# Editing a minibinder against a Fibrobacter restriction enzyme domain protein

The target is a type I restriction enzyme R protein N-terminal domain-containing protein from Fibrobacter.

Target sequence: MTHDTLFDPIRKKEVPATPEEHVRQVTVRYLLDVVKVPEHLIAVEFPLSSIDVKTADRVDIMVHNFRAGAPLDKPWLLVECKAPGEYTWPVLQQQLNKYLQILTPNYVMLALGDCVRYFELDSVTHRFKKIECLPVFG

Starting binder sequence: NPPIDLEKEQREQEKEFNELIKKDPDFAKFVEMIAEAMKKTGKSYKEVVDEVAEKNIGPELLRKLRRFSRKIVLKYIKKLINQ

Co-folded model of the target and the binder:
């Protein structure tokens, strides 16, 4: 932890510089600079209550689909961010299962601090396959 | 059967790393260069990887490397350093 706060360019505010927030902000920069996601399609700490009123869960980062009128529950990307050593695999699995019952993303990214995992939806089987990286947006 | 099975991903990660080392000579050489830099300079894995990223050395190979946890990569690197 090198700073008290980080500036979040999506939410336009200073946020506490926790280890997980560092992972989240590095990931936002990656989406903007490398994946070339338009800023207005990125949501940080997105409340799932916007889709399913029975949950208070928030998604760390969500990228909305670029098509006009795209359903809110079918984003382009779902990202889960964790600081190294600040999660267990069973708990992460439970969180991911909950998200995927509500959302049908084209891609999933797990930004786990010391490694990153990527998955792509097979729309025929509704299962995810491992991929090596996200494609450039668009 | 979950849409993404994290227990399975965990079990398969070291096997996947070892297979990539075998099938991609450029990746294997990239990891060897990191191991050599660690040995020569005394810097940590994180320090060497951060420098590689900053200098934009092999960005595709670095992306491949970051698919794997530090523990798995370091297990392999320790074997290289110890001969």
């Amino acid at each position: 932890m090198t700073h008290d706060t980080l500036f979040d360019p999506i939410r336009k505010k200073e946020v506490p510089a926790t280890p997980e927030e560092h992972v989240r902000q590095v990931t936002v920069r990656y989406l903007l600079d490398v994946v070339k996601v338009p800023e207005h399609l990125i949501a940080v700490e997105f409340p799932l209550s916007s889709i399913d009123v029975k949950t208070a869960d928030r998604v760390d980062i969500m990228v909305h689909n670029f098509r006009a009128g795209a359903p809110l529950d079918k984003p382009w990307l779902l990202v889960e961010c964790k600081a190294p050593g600040e999660y267990t695999w069973p708990v992460l699995q439970q969180q991911l299962n909950k998200y995927l019952q509500i959302l049908t993303p084209n891609y999933v990214m797990l930004a786990l601090g010391d490694c990153v995992r990527y998955f792509e939806l097979d729309s025929v089987t509704h299962r995810f396959k491992k991929i090596e990286c996200l494609p450039v947006f668009g | 059967n979950p849409p993404i099975d994290l227990e399975k991903e965990q079990r398969e990660q070291e096997k996947e790393f070892n297979e990539l080392i075998k099938k991609d000579p450029d990746f294997a050489k990239f990891v060897e260069m990191i191991a050599e830099a660690m040995k020569k300079t005394g810097k940590s894995y994180k320090e060497v990887v951060d420098e590689v990223a900053e200098k934009n050395i092999g960005p595709e190979l670095l992306r491949k490397l970051r698919r794997f946890s530090r523990k798995i990569v370091l297990k392999y690197i320790k074997k290289l350093i110890n001969q």

All structures and binding outcomes here are computed, not measured.

## Arginine 11 to lysine, arginine 66 to glutamine, arginine 67 to lysine

With these binder edits, the mutant is predicted to bind worse than the starting design. Position 11 makes no lasting contact either way. Gln66 loses the backbone hydrogen bond to target Val116, while Lys67 keeps the salt bridge to target Glu132 but drops the bond to target Arg117. Binder Glu9 and Glu12 also lose their salt bridges to target Lys130, which may add to the cost.

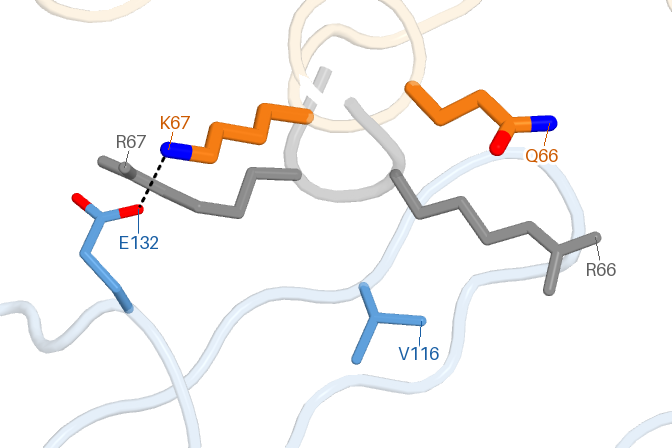
Arginine 67 to lysine and arginine 66 to glutamine, with old side chains gray, new ones orange, and target Val116 and Glu132 blue. These views use one predicted model apiece and draw its polar contacts as dashes; the text counts only contacts that most of the models share.

## Isoleucine 4 to tryptophan, lysine 64 to glutamate, arginine 67 to tyrosine

Computed binding drops sharply, and the mutant cannot be placed reliably. In the starting design, loop residue Ile4 nestles against target Leu96, Leu100, Val108, Phe119 and Phe128, where tryptophan may be too bulky. Tyr67 also lacks the charge to pair with target Glu132, so the cause is unresolved.

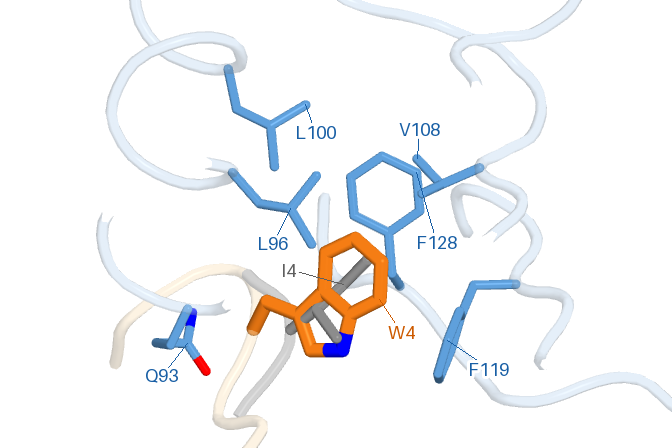
Isoleucine 4 to tryptophan, with target Gln93, Leu96, Leu100, Val108, Phe119 and Phe128.

## Lysine 15 to glutamate

This mutant comes out ahead in the prediction and becomes the best design so far. Neither side chain at this first-helix position keeps hold of the target, so contacts do not explain the gain.

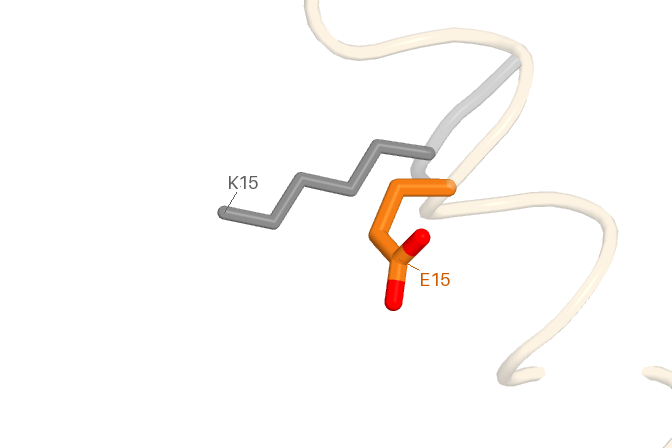
Lysine 15 to glutamate, with no target residue near enough to draw.

## Glutamine 13 to glutamate, arginine 63 to isoleucine, arginine 67 to tryptophan

The mutant is predicted to bind far worse, with no trustworthy pose. In the best design so far, Arg63 and Arg67 of the fourth helix lie against target Cys133 and Glu132. Making both hydrophobic may suit this partly charged surface poorly, though Glu13 could also contribute.

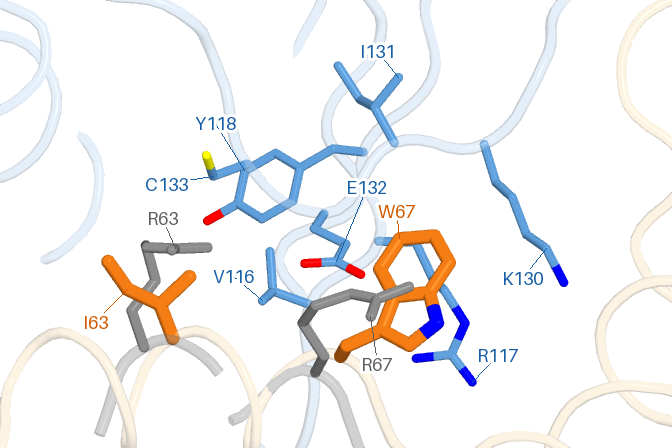
Arginine 67 to tryptophan and arginine 63 to isoleucine, with target residues including Arg117, Glu132 and Cys133.

## Asparagine 1 to glycine

Computed binding holds about level, and the edit is not kept. Asn1 only grazes target Arg127. Gly1 and binder Pro2 form backbone hydrogen bonds to it, but bonds at a flexible chain end may be worth little.

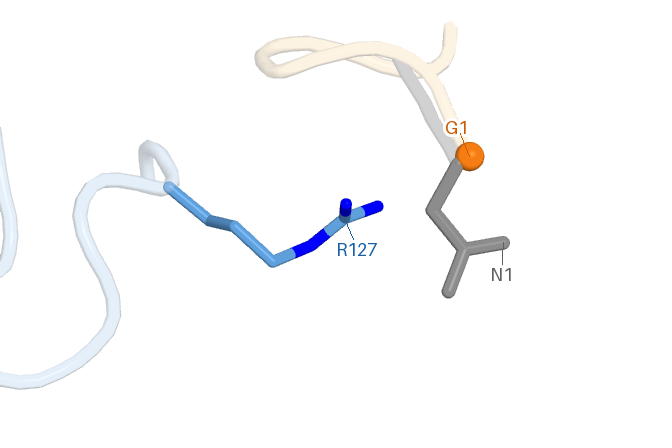
Asparagine 1 to glycine, with target Arg127.

## Isoleucine 4 to leucine, glutamate 9 to asparagine, glutamine 13 to asparagine

The prediction puts this mutant far behind. Leu4, branched differently from isoleucine, loses target Leu96 and Leu100. Neutral Asn9 hydrogen-bonds to target Arg117 but cannot reproduce the salt bridges of Glu9 to target Arg117 and Lys130, and binder Glu12 lets go of that lysine too. Asn13 gains packing against target Arg117, apparently too little to compensate.

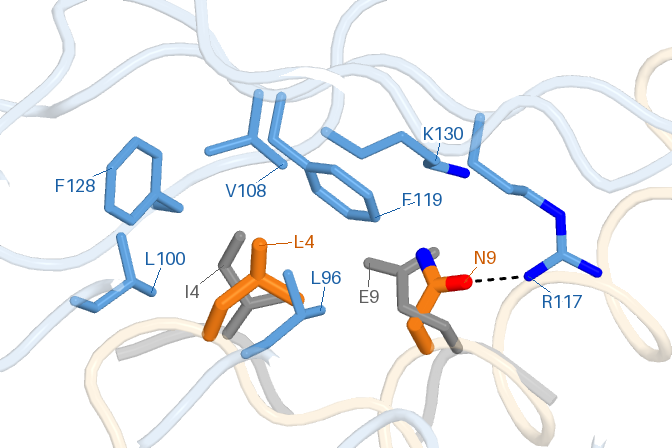
Isoleucine 4 to leucine and glutamate 9 to asparagine, with target residues including Leu96, Leu100, Arg117 and Lys130.

## Glutamine 10 to methionine, glutamate 16 to glutamine, arginine 67 to isoleucine

Computed binding falls steeply, leaving the pose uncertain. The edits alter the side chain resting on target Trp89, neutralize a salt-bridge partner of target Lys130, and remove the arginine beside target Glu132. Any of these could be responsible.

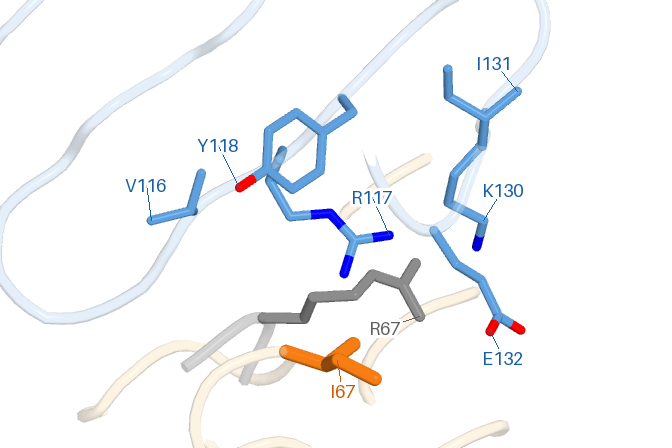
Arginine 67 to isoleucine, with target residues including Arg117 and Glu132.

## Glutamate 12 to methionine

This mutant is predicted to bind worse. Glu12, on the first helix, forms a salt bridge with target Lys130, whereas uncharged Met12 finds no stable partner. Because the edit stands alone, it suggests that this charge pair is useful.

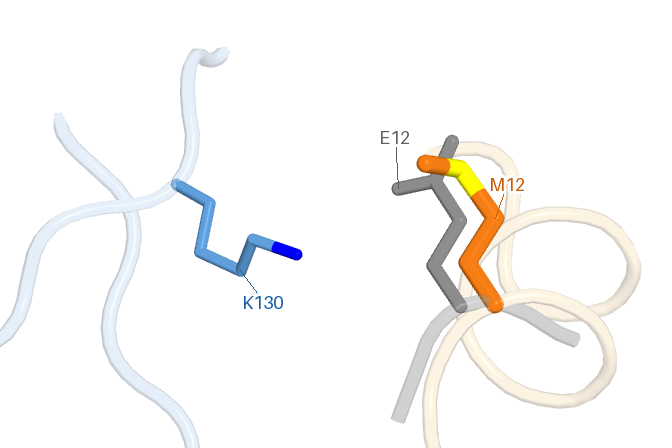
Glutamate 12 to methionine, with target Lys130.

## Proline 3 to glutamate, lysine 8 to glutamate, glutamine 10 to histidine

The mutant comes out far ahead in the prediction, and its edits join Glu15 in the best design so far. Pro3 rested on target Leu100 and Phe128. Glu3 keeps the backbone hydrogen bond to target Phe128, adds one to target His126, and forms a salt bridge with target Arg127. Unlike proline, glutamate offers both a backbone NH and a charge, which plausibly helps, although no edit is tested alone. His10 still lies against target Trp89, and Glu8 has no regular partner.

The binder also shifts. Its Pro2 now covers target Leu100, Thr104 and Phe128, its Glu16 leaves target Lys130, and its Arg66 sits at target Pro84 and Gly85.

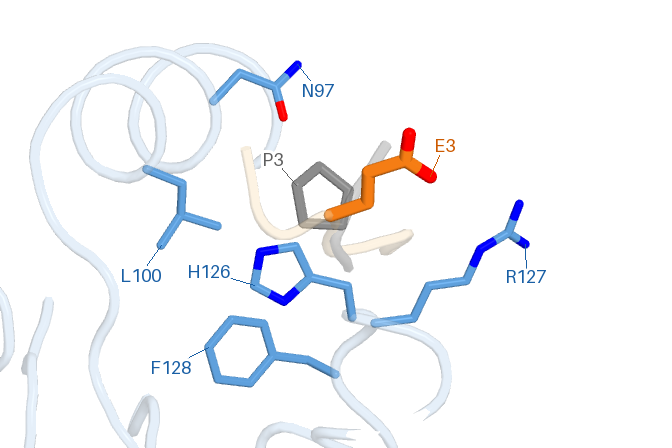
Proline 3 to glutamate, with target Asn97, Leu100, His126, Arg127 and Phe128.

## Glutamate 3 to asparagine, glutamate 9 to glutamine, arginine 66 to glutamate

Predicted binding is much worse, and no dependable pose emerges. The amides at 3 and 9 lack the charges that paired with target Arg127, Arg117 and Lys130. That is a likely cost, but the charge reversal at 66 cannot be excluded.

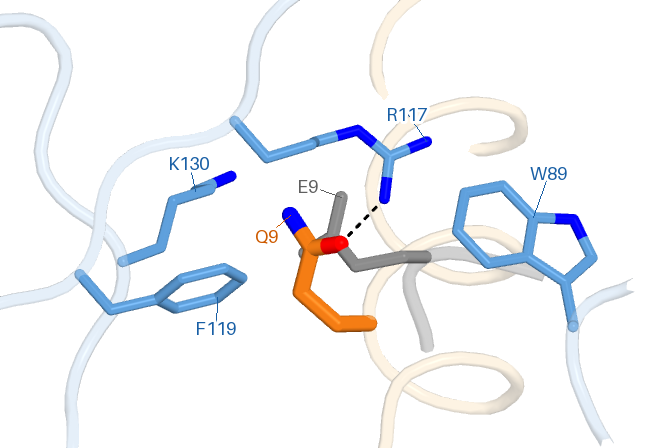
Glutamate 9 to glutamine, with target Trp89, Arg117, Phe119 and Lys130.

## Aspartate 5 to valine, glutamate 9 to leucine, arginine 66 to lysine

This mutant trails by a wide margin in the prediction, its placement unresolved. Asp5 merely brushes target Gln93, but Glu9 both packs against target Trp89 and Phe119 and pairs with target Arg117 and Lys130. Leucine could supply only the packing, making it a likely suspect.

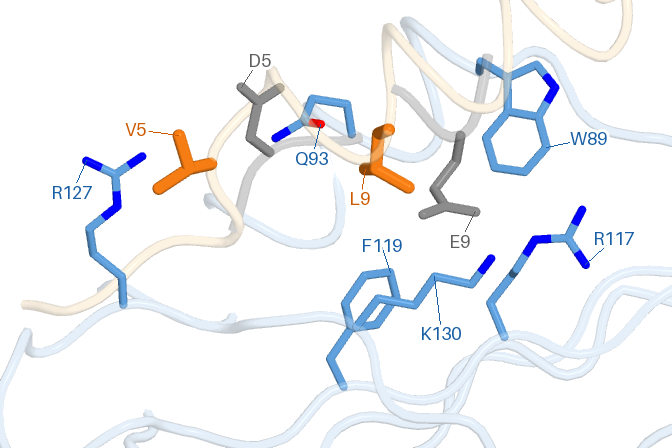
Glutamate 9 to leucine and aspartate 5 to valine, with target residues including Gln93, Arg117 and Lys130.

## Glutamate 3 to serine, aspartate 5 to leucine, arginine 70 to histidine

Computed binding goes down heavily, without a credible pose. Ser3 cannot form the salt bridge to target Arg127, and Leu5 removes another acid from the opening loop. Arg70 meets target Tyr87 through its backbone, which histidine could in principle also do. Their separate effects are unknown.

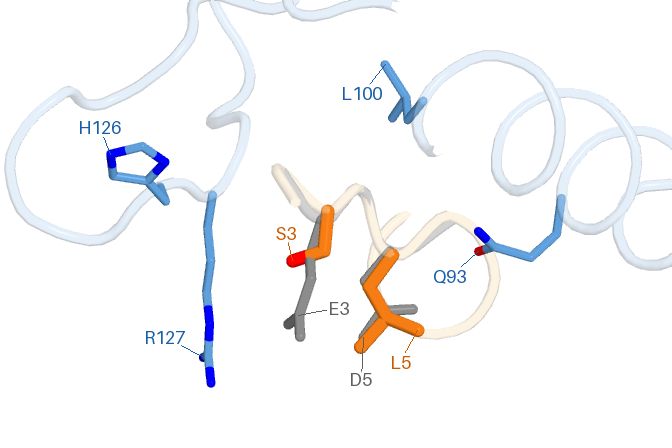
Glutamate 3 to serine and aspartate 5 to leucine, with target Gln93, Leu100, His126 and Arg127.

## Arginine 66 to lysine

Predicted binding is essentially unchanged, and Arg66 stays. Lysine preserves both the packing on target Pro84 and Gly85 and the backbone hydrogen bond to the latter. This suggests that the earlier mutant containing Lys66 suffered from its edits at 5 or 9.

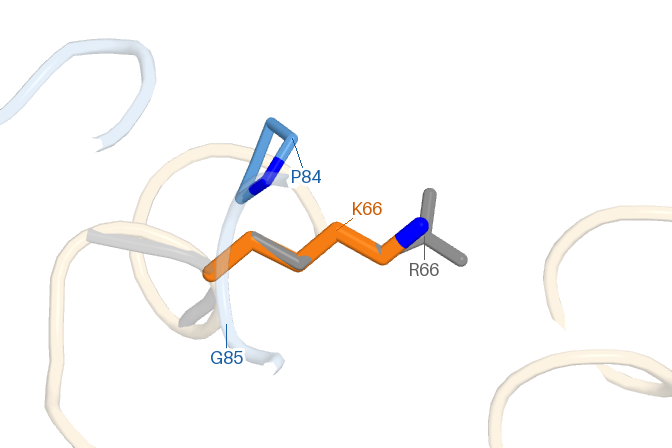
Arginine 66 to lysine, with target Pro84 and Gly85.

## Isoleucine 4 to valine

The mutant comes out about even in the prediction, so the best design so far stands. Shorter Val4 no longer reaches target Val108, but it retains target Leu96, Leu100, Phe119 and Phe128, along with the backbone bond to target Gln93. Valine shares isoleucine's branching next to the backbone, which may preserve the fit.

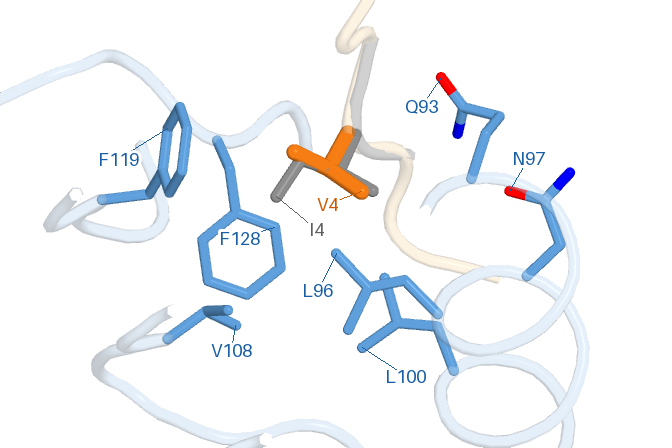
Isoleucine 4 to valine, with target residues including Leu96, Leu100, Val108, Phe119 and Phe128.

## Leucine 6 to threonine, arginine 63 to histidine, arginine 66 to phenylalanine

This mutant is predicted to bind far worse and has no well-defined pose. Leu6, early in the first helix, lies against target Trp89, Leu92, Gln93, Leu96, Leu110 and Phe119. Smaller, polar threonine probably fills this largely hydrophobic site poorly. Replacing Arg63, which forms a salt bridge with target Asp114, or Arg66 may also matter.

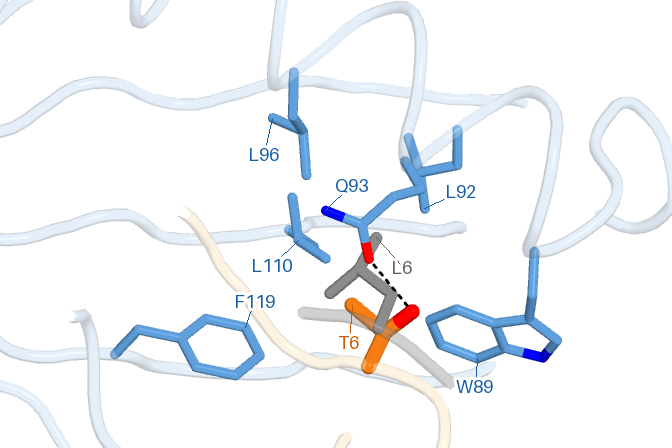
Leucine 6 to threonine, with target Trp89, Leu92, Gln93, Leu96, Leu110 and Phe119.

## Isoleucine 4 to valine, arginine 70 to isoleucine, lysine 71 to glycine

Computed binding goes up, and all these edits pass into the best design so far. Val4 packs as it did alone, when it made little difference, so the gain probably involves the fifth-helix edits. Ile70 keeps the backbone hydrogen bond to target Tyr87, while Gly71 gives up the lysine's packing on target Thr88 and only skims the surface. These contacts offer no clear explanation.

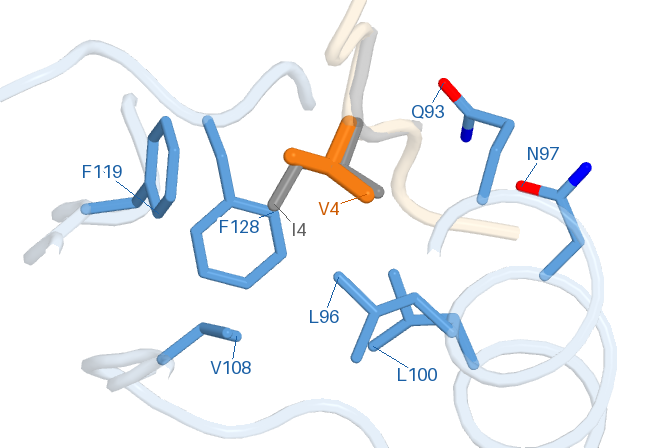
Isoleucine 4 to valine, with target residues including Gln93, Leu96, Leu100, Phe119 and Phe128.

## Glutamine 13 to tyrosine

The prediction leaves this mutant far behind. Gln13 hydrogen-bonds to target Tyr87 and Trp89. Tyr13 loses those bonds, though it still touches target Trp89, reaches target Cys115 and bonds to target Arg117. Binder Arg67 also loses its backbone bond to target Tyr87, suggesting that the bulky ring disturbs the neighboring fit.

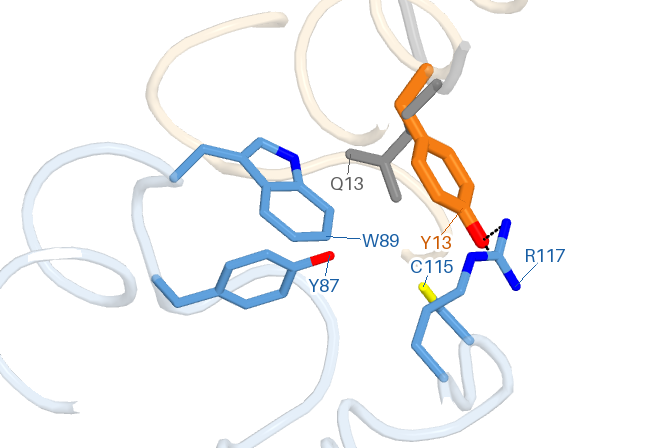
Glutamine 13 to tyrosine, with target Tyr87, Trp89, Cys115 and Arg117.

## Aspartate 5 to serine, leucine 6 to serine, phenylalanine 68 to serine

Computed binding plunges, and the pose becomes unreliable. Asp5 and Phe68 hardly meet the target, so stripping Leu6 from its hydrophobic site is the likeliest cause. Losing Phe68 might also unsettle the binder's own fold.

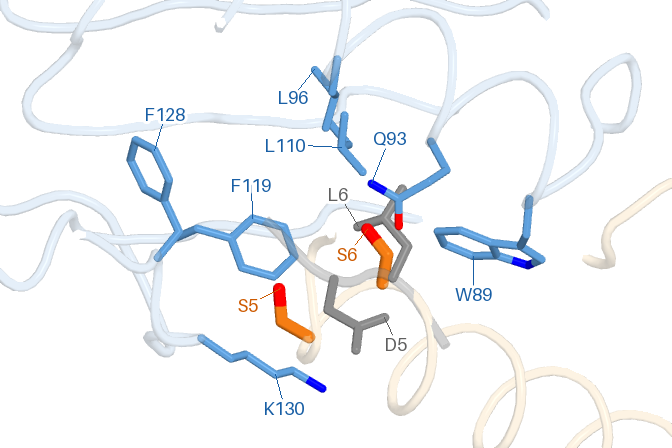
Leucine 6 to serine and aspartate 5 to serine, overlaid on the earlier design's pose, with target residues including Trp89, Leu96 and Phe119.

## The best design overall

The best design carries Glu3, Val4, Glu8, His10, Glu15, Ile70 and Gly71. It is predicted to bind far better than the starting design, with a confidently modelled interface.

Final binder sequence: NPEVDLEEEHREQEEEFNELIKKDPDFAKFVEMIAEAMKKTGKSYKEVVDEVAEKNIGPELLRKLRRFSIGIVLKYIKKLINQ

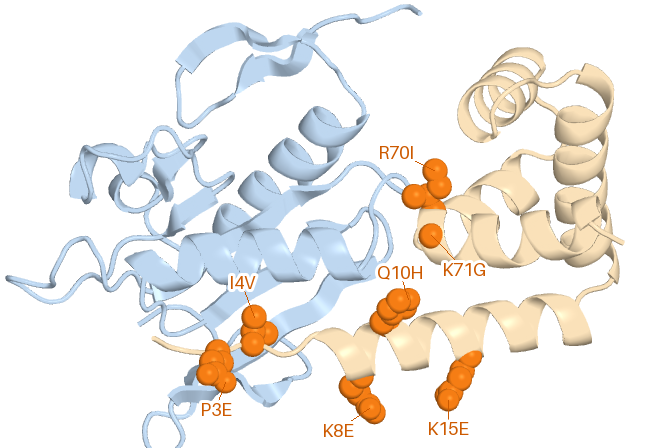
The final complex, with the target pale blue, the binder pale orange, and side chains that differ from the start as orange spheres.

## What this target wants from a binder

The predictions favor a hydrophobic center: isoleucine or valine at binder position 4 and leucine at 6, against the target patch that includes Trp89, Leu96, Leu100 and Phe119. Binder Pro2 and His10 extend this packing.

Around it, they favor glutamates at binder positions 3, 9 and 12, facing target Arg127, Arg117 and Lys130, and glutamine at 13 to bond with target Tyr87 and Trp89. Binder positions 66, 67 and 70 hold the target's Gly85–Tyr87 loop mainly through backbone hydrogen bonds, with arginine or lysine acceptable at 66. Binder Lys46 pairs with target Glu86.

The clearest edits to avoid are tyrosine at 13 and methionine at 12, each predicted to hurt on its own. The predictions also disfavor tryptophan or leucine at 4, small polar residues at 6, and loss of charge at 3 or 9, though that evidence comes only from mutants with several edits.